# Designing a minibinder against a putative tail protein

A tryptophan near the target's C-terminus, flanked by leucine and phenylalanine, offers a binder both a broad nonpolar surface and backbone groups for hydrogen bonding. The target is a putative tail protein from Dehalococcoides mccartyi, or possibly one domain of it.

Target sequence: MTDGMFVSFESHLPEAMSKMWGVAKDRMMEATNEVRNETLGILSGSRHGRTYKVPGTGRTYTASSPGEPPAQRIGELRQSIKTSIEGEGGNLIGKVGTDKEYGPMLESGTSKMAARPWLRKSFEKSEGRIKAIFGRLWFP

Starting minibinder, 68 residues: MYLELYMPKDEAARALVRIMSPEDREKFKKMLRDSGVSPEEIDELFGEDASEDEDPASVVLRPSESSQ

Folding the sequences together gives this model.
């Protein structure tokens, strides 16, 4: 079955369709970046613990609550976040994530660490901005 | 581990015209006419555009994770 009414790999697209697809790609890039930005914010280590004073020095430090992930591991995860856009074959895919094994462990939790769904939460917090990005005037 | 924002090739044009504002839709129809697209093809592309705007997020599917 061909999908040639809207898109055909056997014919030249009308100029109007090419413009529409260009806008769609730009909006996917923006949406992917918004999820990335939320992800980096959620993975900011200083937001995940309590502040304590070091006795005798006046300095402070931040410590995770019991059962929460170490700040160092969160920082390493944050630094590993990657994005990509794939547009070949007619589909448009924006990806945000990590190759670090700690990512899934934090997302789903382990026997010793409660789940902290950082990536799903990033998307949930991004939904409003994604709607705004795709809803912005396409042909000003 | 990756989250994917996904816009499938099938039906994408129809989904996209449904999220466009009325202003964008009229401009796009004009661009299609100027490109030589027939009125019948234009009507078919916009033929299921109800009187209400679509949620822009509906054009993005959420596969929950990849195996990497």
């Amino acid at each position: 079955m061909t999908d040639g009414m809207f898109v055909s790999f056997e014919s030249h697209l009308p100029e109007a369709m090419s413009k529409m697809w260009g806008v769609a790609k730009d909006r996917m890039m923006e949406a992917t970046n918004e999820v990335r930005n939320e992800t980096l914010g959620i993975l900011s280590g200083s937001r995940h613990g309590r502040t304590y004073k070091v006795p005798g020095t006046g300095r402070t430090y931040t410590a995770s609550s019991p059962g929460e992930p170490p700040a160092q591991r969160i920082g390493e995860l944050r630094q590993s976040i990657k994005t990509s856009i794939e547009g070949e074959g007619g589909n448009l895919i924006g990806k945000v994530g990590t190759d670090k094994e700690y990512g899934p462990m934090l997302e789903s939790g382990t026997s010793k660490m409660a789940a902290r769904p950082w990536l799903r939460k990033s998307f949930e917090k991004s939904e409003g901005r994604i709607k705004a990005i795709f809803g912005r005037l396409w042909f000003p | 581990m990756y989250l994917e924002l996904y816009m499938p090739k099938d039906e994408a044009a129809r989904a996209l015209v449904r999220i466009m504002s009325p202003e964008d839709r009229e401009k796009f129809k004009k661009m299609l006419r100027d490109s030589g697209v027939s009125p019948e093809e234009i009507d078919e592309l916009f033929g299921e555009d109800a009187s209400e705007d679509e949620d822009p997020a509906s054009v993005v599917l959420r596969p929950s994770e990849s195996s990497q």

All structures and binding outcomes here are computational predictions, and none comes from an assay.

In the starting model, the binder's first strand pairs with the target strand around Gly94 to Thr98. Its first two helices cover a target helix bearing Ala16, Met20 and Trp21, along with the loop around target Trp138. Each variant is built on and compared with the parent sequence, meaning the best design so far.

## The helical face and the paired strand

The Leu16Ala/Lys27Glu variant is predicted to bind about as tightly as the parent sequence, which is retained. Binder Ala16 still touches target Met20 and Trp138, while Glu27 stays against target Phe139 but loses lysine's hydrogen bond to its backbone. Neither that bond nor the full leucine appears essential here.

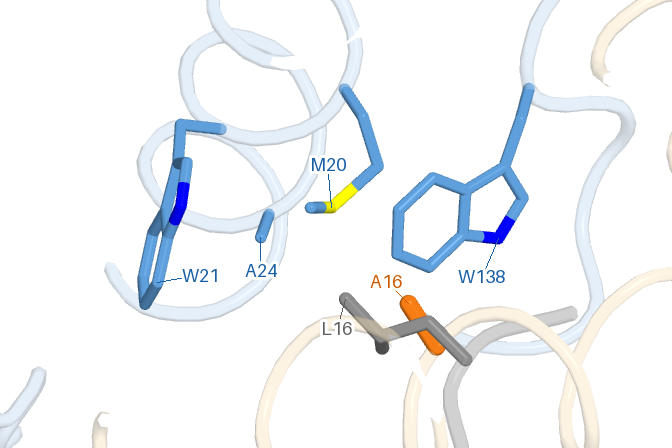
Leu16Ala, with the old side chain in gray, the new one in orange, and target Met20, Trp21, Ala24 and Trp138 in blue. Dashes in these pictures mark polar contacts in a single prediction; the text goes by what most predictions agree on, which may be fewer bonds.

Carrying Tyr2His/Phe28Val, the binder forms a weaker predicted interaction than the parent sequence. Tyr2 lies along target Val96 to Asp99 and hydrogen-bonds to Asp99, while Phe28 covers target Ala16, Met20 and Phe139. Shrinking either residue could cost buried surface, but the variant cannot be placed reliably.

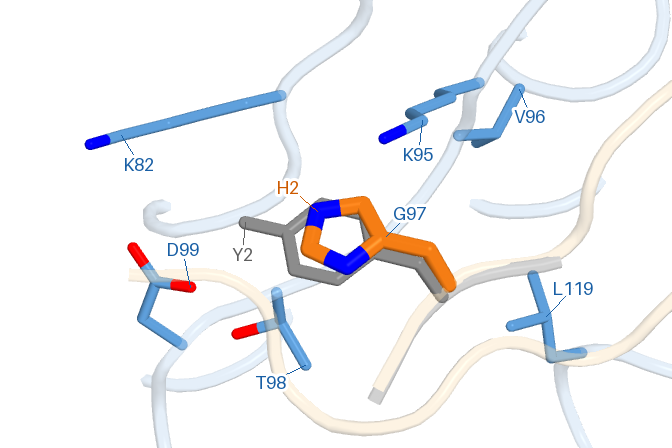
Tyr2His beside target Lys82 and Lys95 to Asp99.

With Leu5Glu/Pro56Gly, predicted binding is impaired relative to the parent sequence. Leu5 sits among target Met28, Ala31 and Phe123, and Pro56 rests on target Phe134. The new contacts are uncertain, though burying a charge and loosening a loop are both plausible costs.

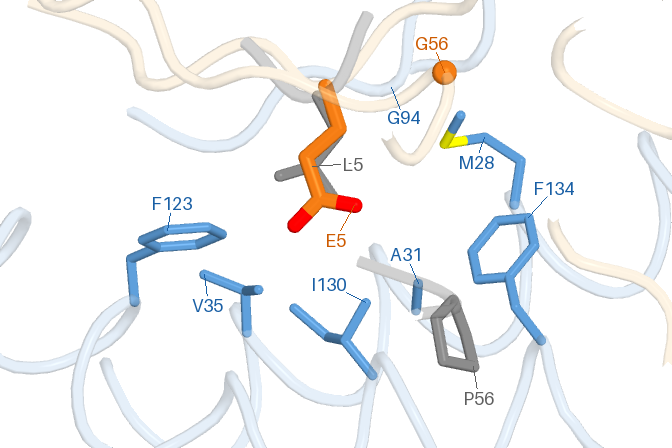
Leu5Glu/Pro56Gly with target Met28, Ala31, Phe123 and Phe134.

Lys9Ile/Arg62Ala underperforms the parent sequence in the prediction. Binder Lys9 meets the target loop at Gly90 and Asn91, whereas binder Arg62 has no lasting partner on the target. No dependable bound arrangement emerges, so the cause remains open.

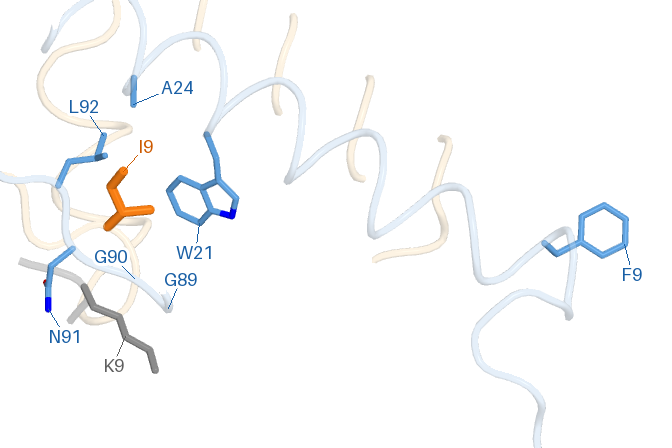
Lys9Ile near target Trp21 and Gly89 to Leu92.

The Leu5Ala/Met7Leu variant is predicted to bind far more tightly and becomes the parent sequence. Ala5 keeps the backbone hydrogen bond to target Gly94 but gives up leucine's packing. Leu7 retains target Met28, losing methionine's contacts with target Ala24 and Phe134 and its backbone bond to Leu92. Meanwhile, binder Ala13 and Leu16 reach target Trp21, and binder Ala12 reaches target Gly90. Shorter side chains may let the first helix settle better, although neither mutation can be credited alone.

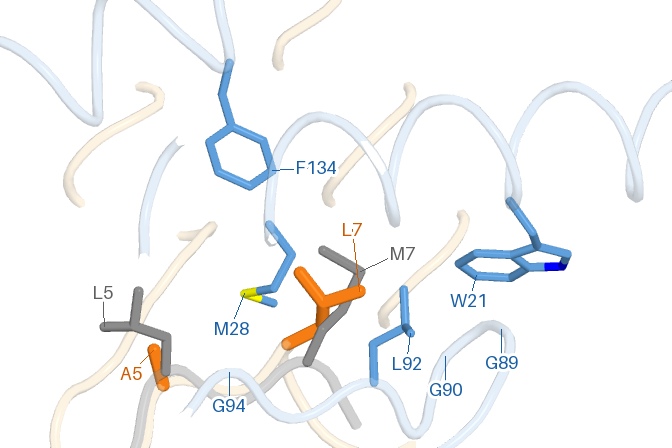
Leu5Ala/Met7Leu with target Trp21, Met28, Leu92 and Gly94.

## The first helix and its flanking loops

Carrying Ala13Ile/Leu61Val, the binder forms a far weaker modelled interaction than the parent sequence. Position 13 trades target Trp21 for Met17 and Met20, and Val61 loses leucine's hold on target Met28, Ile130 and Phe134. Binder Ala12 also leaves target Gly90, suggesting that the bulkier isoleucine shifts the helix.

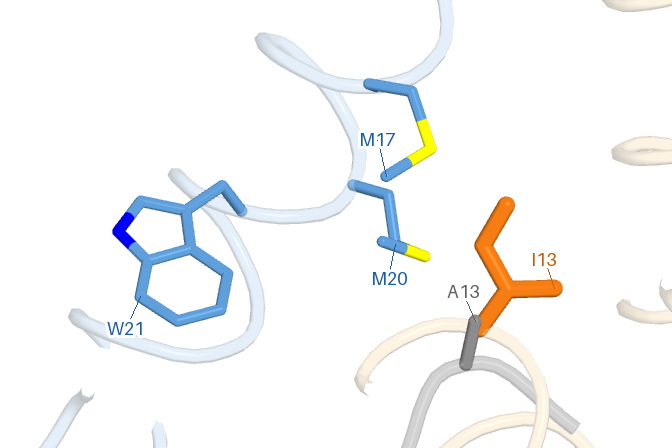
Ala13Ile beside target Met17, Met20 and Trp21.

With Leu7Ala/Ser21Asp, computed binding is greatly impaired. Ala7 no longer reaches target Met28 and only grazes Gly90 and Leu92, while Asp21 lies more fully against target Leu137 than serine does. Lost nonpolar packing at position 7 is a likely cost.

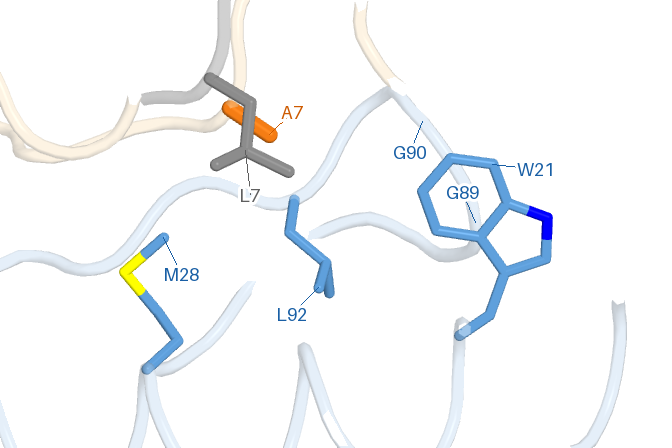
Leu7Ala with target Trp21, Met28, Gly90 and Leu92.

Leu7Thr/Glu23Leu is predicted to underperform the parent sequence by a wide margin. Leu23 improves on glutamate's glancing contact with target Leu137, but the small, polar Thr7 loses target Met28. Together with the alanine variant, this suggests that position 7 needs a longer hydrophobic side chain.

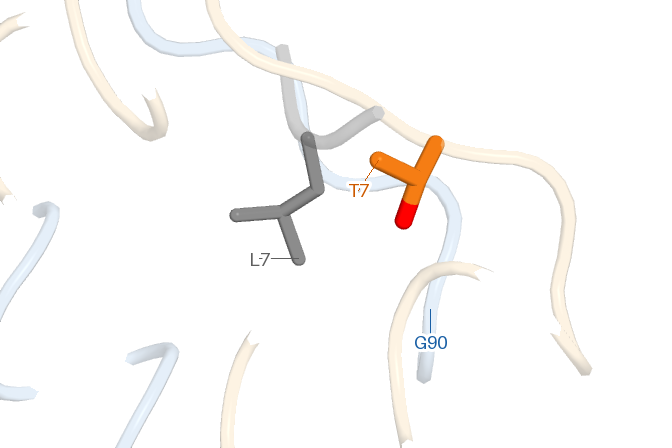
Leu7Thr near target Gly90, with the old binder superimposed on the new pose.

## The second helix and the target's terminal loop

The Asp24Trp/Met31Ile variant is expected to bind far less tightly than the parent sequence. Asp24 hydrogen-bonds to the backbone of target Trp138 and Phe139, and Met31 spans target Ala16, Lys19 and Phe139. The variant's placement is unresolved, but an indole cannot accept hydrogen bonds as a carboxylate does, and isoleucine lacks methionine's reach.

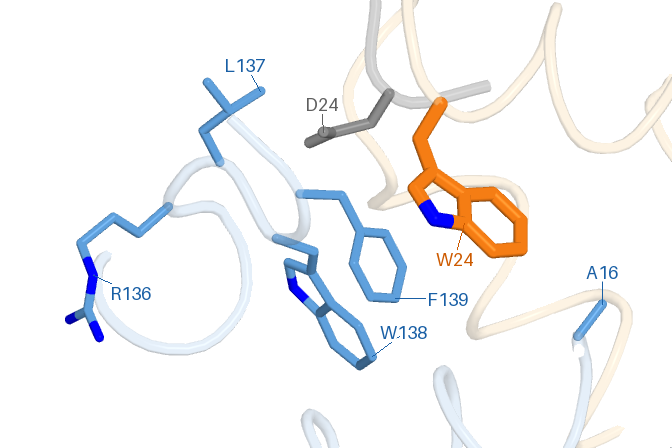
Asp24Trp beside target Arg136 to Phe139.

Carrying Phe28Lys/Leu32Ala, the binder forms a much weaker predicted interaction. Both original residues cover target Ala16 and Met17, with Phe28 extending to target Met20 and Phe139. Adding charge and removing bulk probably spoil this hydrophobic cluster, though there is no trustworthy model of the new contacts.

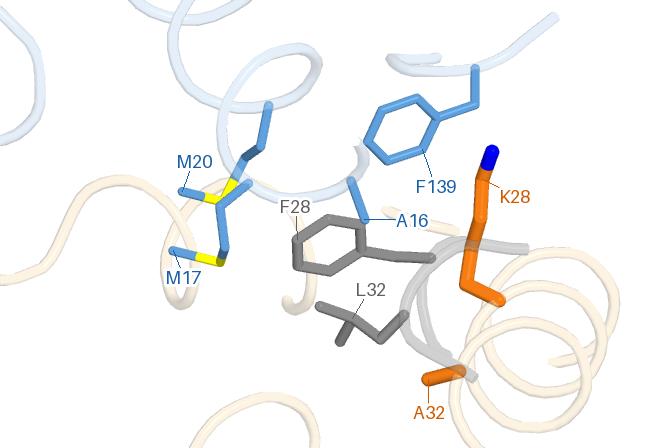
Phe28Lys/Leu32Ala superimposed on the earlier design's pose, with target Ala16, Met17, Met20 and Phe139.

## The strand pairing and the helical rim

With Ala5His/Leu16Tyr, predicted binding is essentially unchanged, and the parent sequence stays. His5 keeps the backbone bond to target Gly94 and adds contact with Met28 and Leu92. Tyr16 retains target Trp21 and Trp138, exchanging Phe134 for Met20 and Ala24. Binder Ala12 loses target Trp21 and Gly90, which may offset these gains.

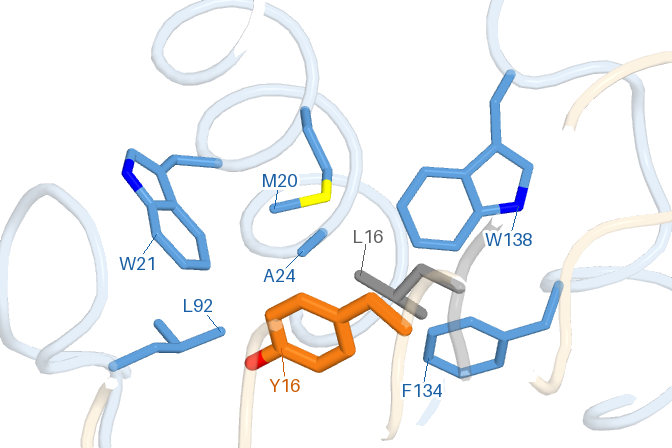
Leu16Tyr among target Met20, Trp21, Ala24 and Trp138.

Tyr2Trp/Ala57Pro outperforms the parent sequence in the prediction, and both mutations are carried forward. Trp2 preserves the hydrogen bond to target Asp99, adds one to the backbone of Thr98, and reaches Lys82 and Lys95, whose long aliphatic stems suit an indole ring. Pro57 rests on target Phe134, where alanine only brushes target Lys131. Either change could supply the gain.

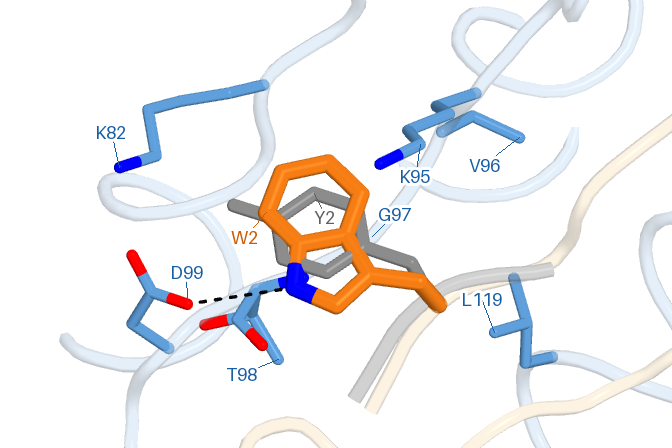
Tyr2Trp with target Lys82, Lys95, Thr98 and Asp99.

The Ser35Asp/Glu44Asp variant is predicted to bind about as tightly as the parent sequence and is not kept. Like serine, Asp35 touches target Pro14 and bonds to the backbone of target Ala16. It adds a bond to the backbone of target Glu15, whose nearby negative charge may cancel the benefit. Binder position 44 makes no steady contact in either form.

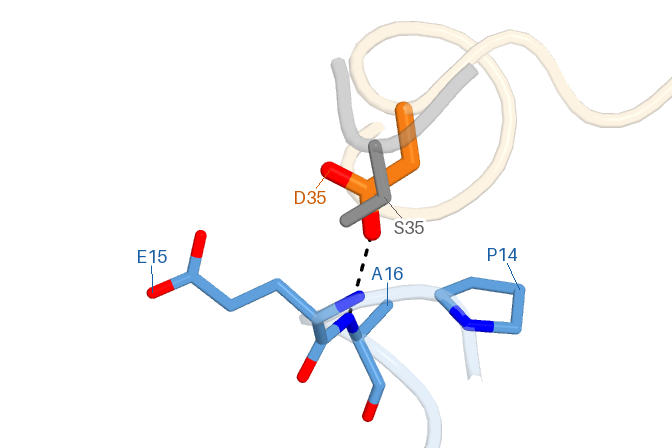
Ser35Asp beside target Pro14, Glu15 and Ala16.

Carrying Trp2Glu/Leu3Phe, the binder forms a far weaker computed interaction. Glu2 touches only target Lys95 and Gly97, losing the hydrogen bonds to Thr98 and Asp99. Phe3 keeps its backbone pairing and target Leu119 but loses leucine's packing against Val35, Val96 and Phe123. Both faces of the binder strand thus appear to fit less well.

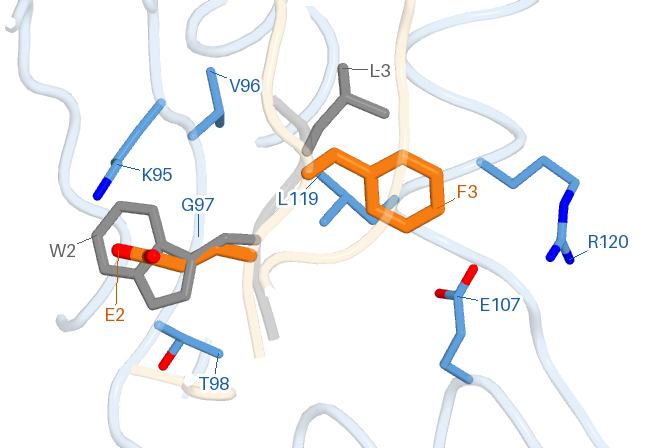
Trp2Glu/Leu3Phe with target Lys95 to Thr98 and Leu119.

With Asp10Glu/Ile19Val, predicted binding is impaired relative to the parent sequence. Position 10 has no steady target contact before or after, and Val19 meets target Phe134 just as isoleucine does. The contacts do not explain this result.

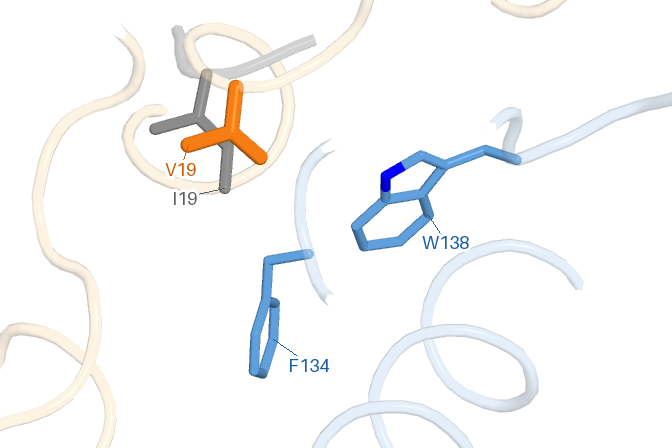
Ile19Val beside target Phe134 and Trp138.

Ala5Asn/Tyr6Glu falls far below the parent sequence in predicted binding. Asn5 keeps the backbone bond to target Gly94 but brings a polar amide against Met28, while Glu6, like tyrosine, only skims target Met28, Leu92 and Ile93. Since histidine is tolerated at position 5 in another variant, size or polarity alone is an incomplete explanation. Glutamate may also support the strand less well than tyrosine.

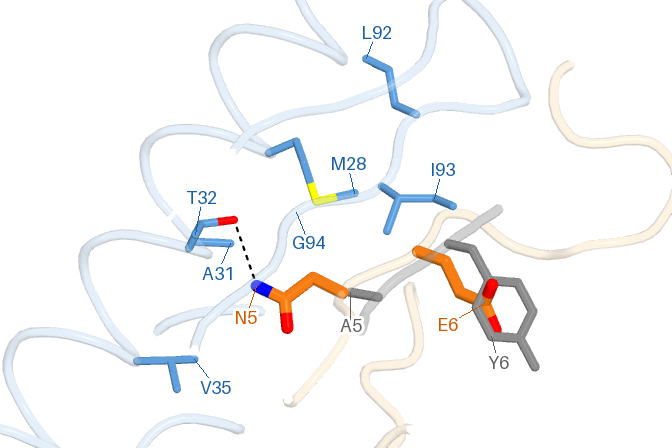
Ala5Asn/Tyr6Glu with target Met28 and Leu92 to Gly94.

## The binder's N-terminus and the target's aromatic patch

The Met1Ala/Ala12Gln variant is predicted to bind far less tightly than the parent sequence. Ala1 keeps target Pro104 and the backbone bond to Thr98 but loses Glu107 and Leu119, and binder Leu3 loses packing against target Val96 and Phe123. Gln12 adds hydrogen bonds to the target backbone from Gly90 to Leu92, apparently without compensating.

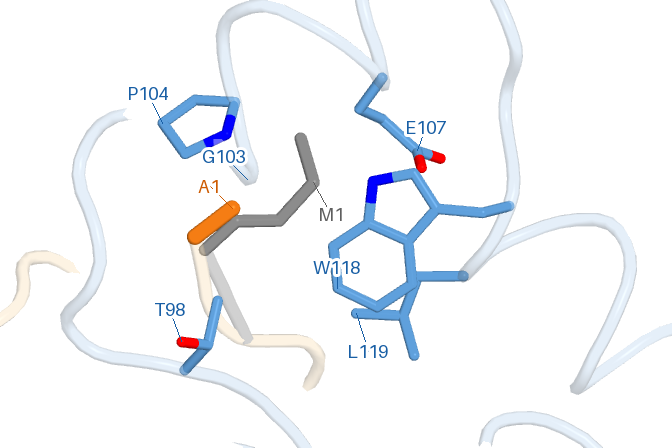
Met1Ala with target Thr98, Pro104, Glu107 and Leu119.

Carrying Leu16Phe/Leu61Phe, the binder forms a much weaker predicted interaction. In the parent sequence, Leu16 lies against target Trp21 and Trp138, and Leu61 against target Leu119 and Arg120. The variant has no well-defined binding mode. Tolerance of tyrosine at position 16 points tentatively to position 61, or to the combination.

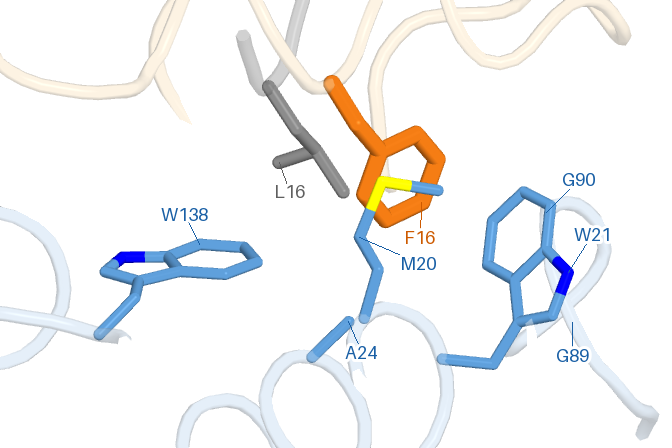
Leu16Phe among target Met20, Trp21 and Trp138.

With Asp24Asn/Glu44Arg, computed binding is greatly impaired. Asn24 bonds to the backbone of target Arg136 and Trp138 and loses aspartate's hold on Phe139, while Arg44 finds no steady target partner. A carboxylate probably suits this loop's backbone better than an amide, although an indirect effect of the charge reversal at position 44 cannot be excluded.

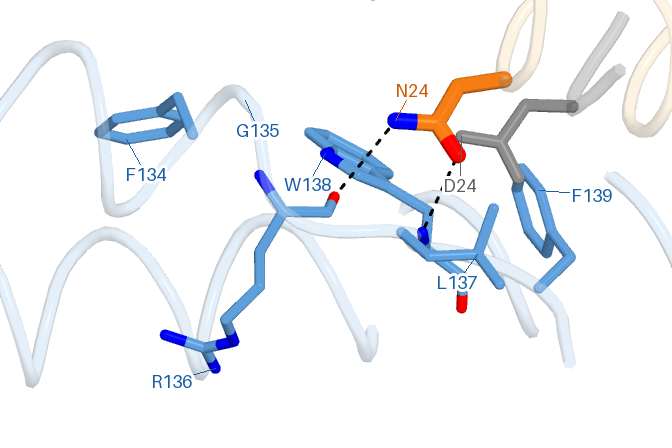
Asp24Asn beside target Arg136 to Phe139.

## The interface as a whole

The best design carries Tyr2Trp/Leu5Ala/Met7Leu/Ala57Pro. It has a confidently modelled interface and is predicted to bind far better than the starting design.

Final sequence: MWLEAYLPKDEAARALVRIMSPEDREKFKKMLRDSGVSPEEIDELFGEDASEDEDPPSVVLRPSESSQ

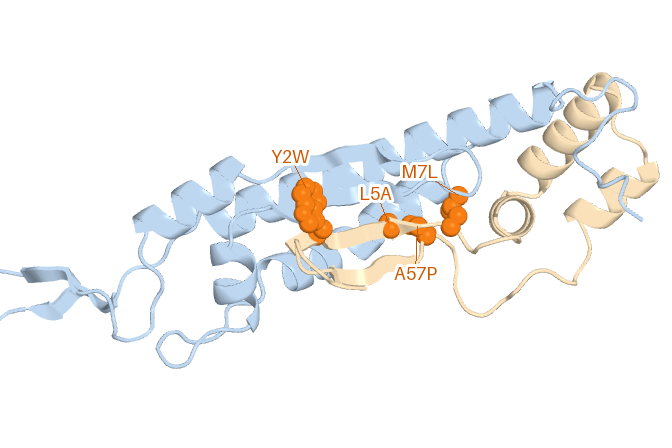
The final complex, with the target in pale blue, the binder in pale orange, and side chains that differ from the start as orange spheres.

Because mutations come in pairs, preferences at single positions are inferences. The predictions favor a binder strand paired with target Gly94, Val96 and Thr98. Along it, they favor a long nonpolar Met1 reaching target Leu119, a broad Trp2 beside target Lys82 and Lys95, and an aliphatic Leu3 against target Val35 and Phe123. A small Ala5 works well together with Leu7, which reaches target Met28.

On the binder's helices, the predictions favor a small Ala13 against target Trp21, the Asp24 carboxylate at the backbone of target Trp138 and Phe139, and hydrophobic Phe28, Met31 and Leu32 around target Ala16. Binder Ile19 and Pro57 cover target Phe134, and leucine is preferred at binder position 61. Binder positions 16, 27 and 35 allow some variation.

The predictions disfavor shortening binder residues 1, 2 or 7, replacing Asp24, and putting charge into the nonpolar contacts at positions 5 and 28. They also caution against judging a design by added hydrogen bonds, which may not repay the loss of well-fitted hydrophobic packing.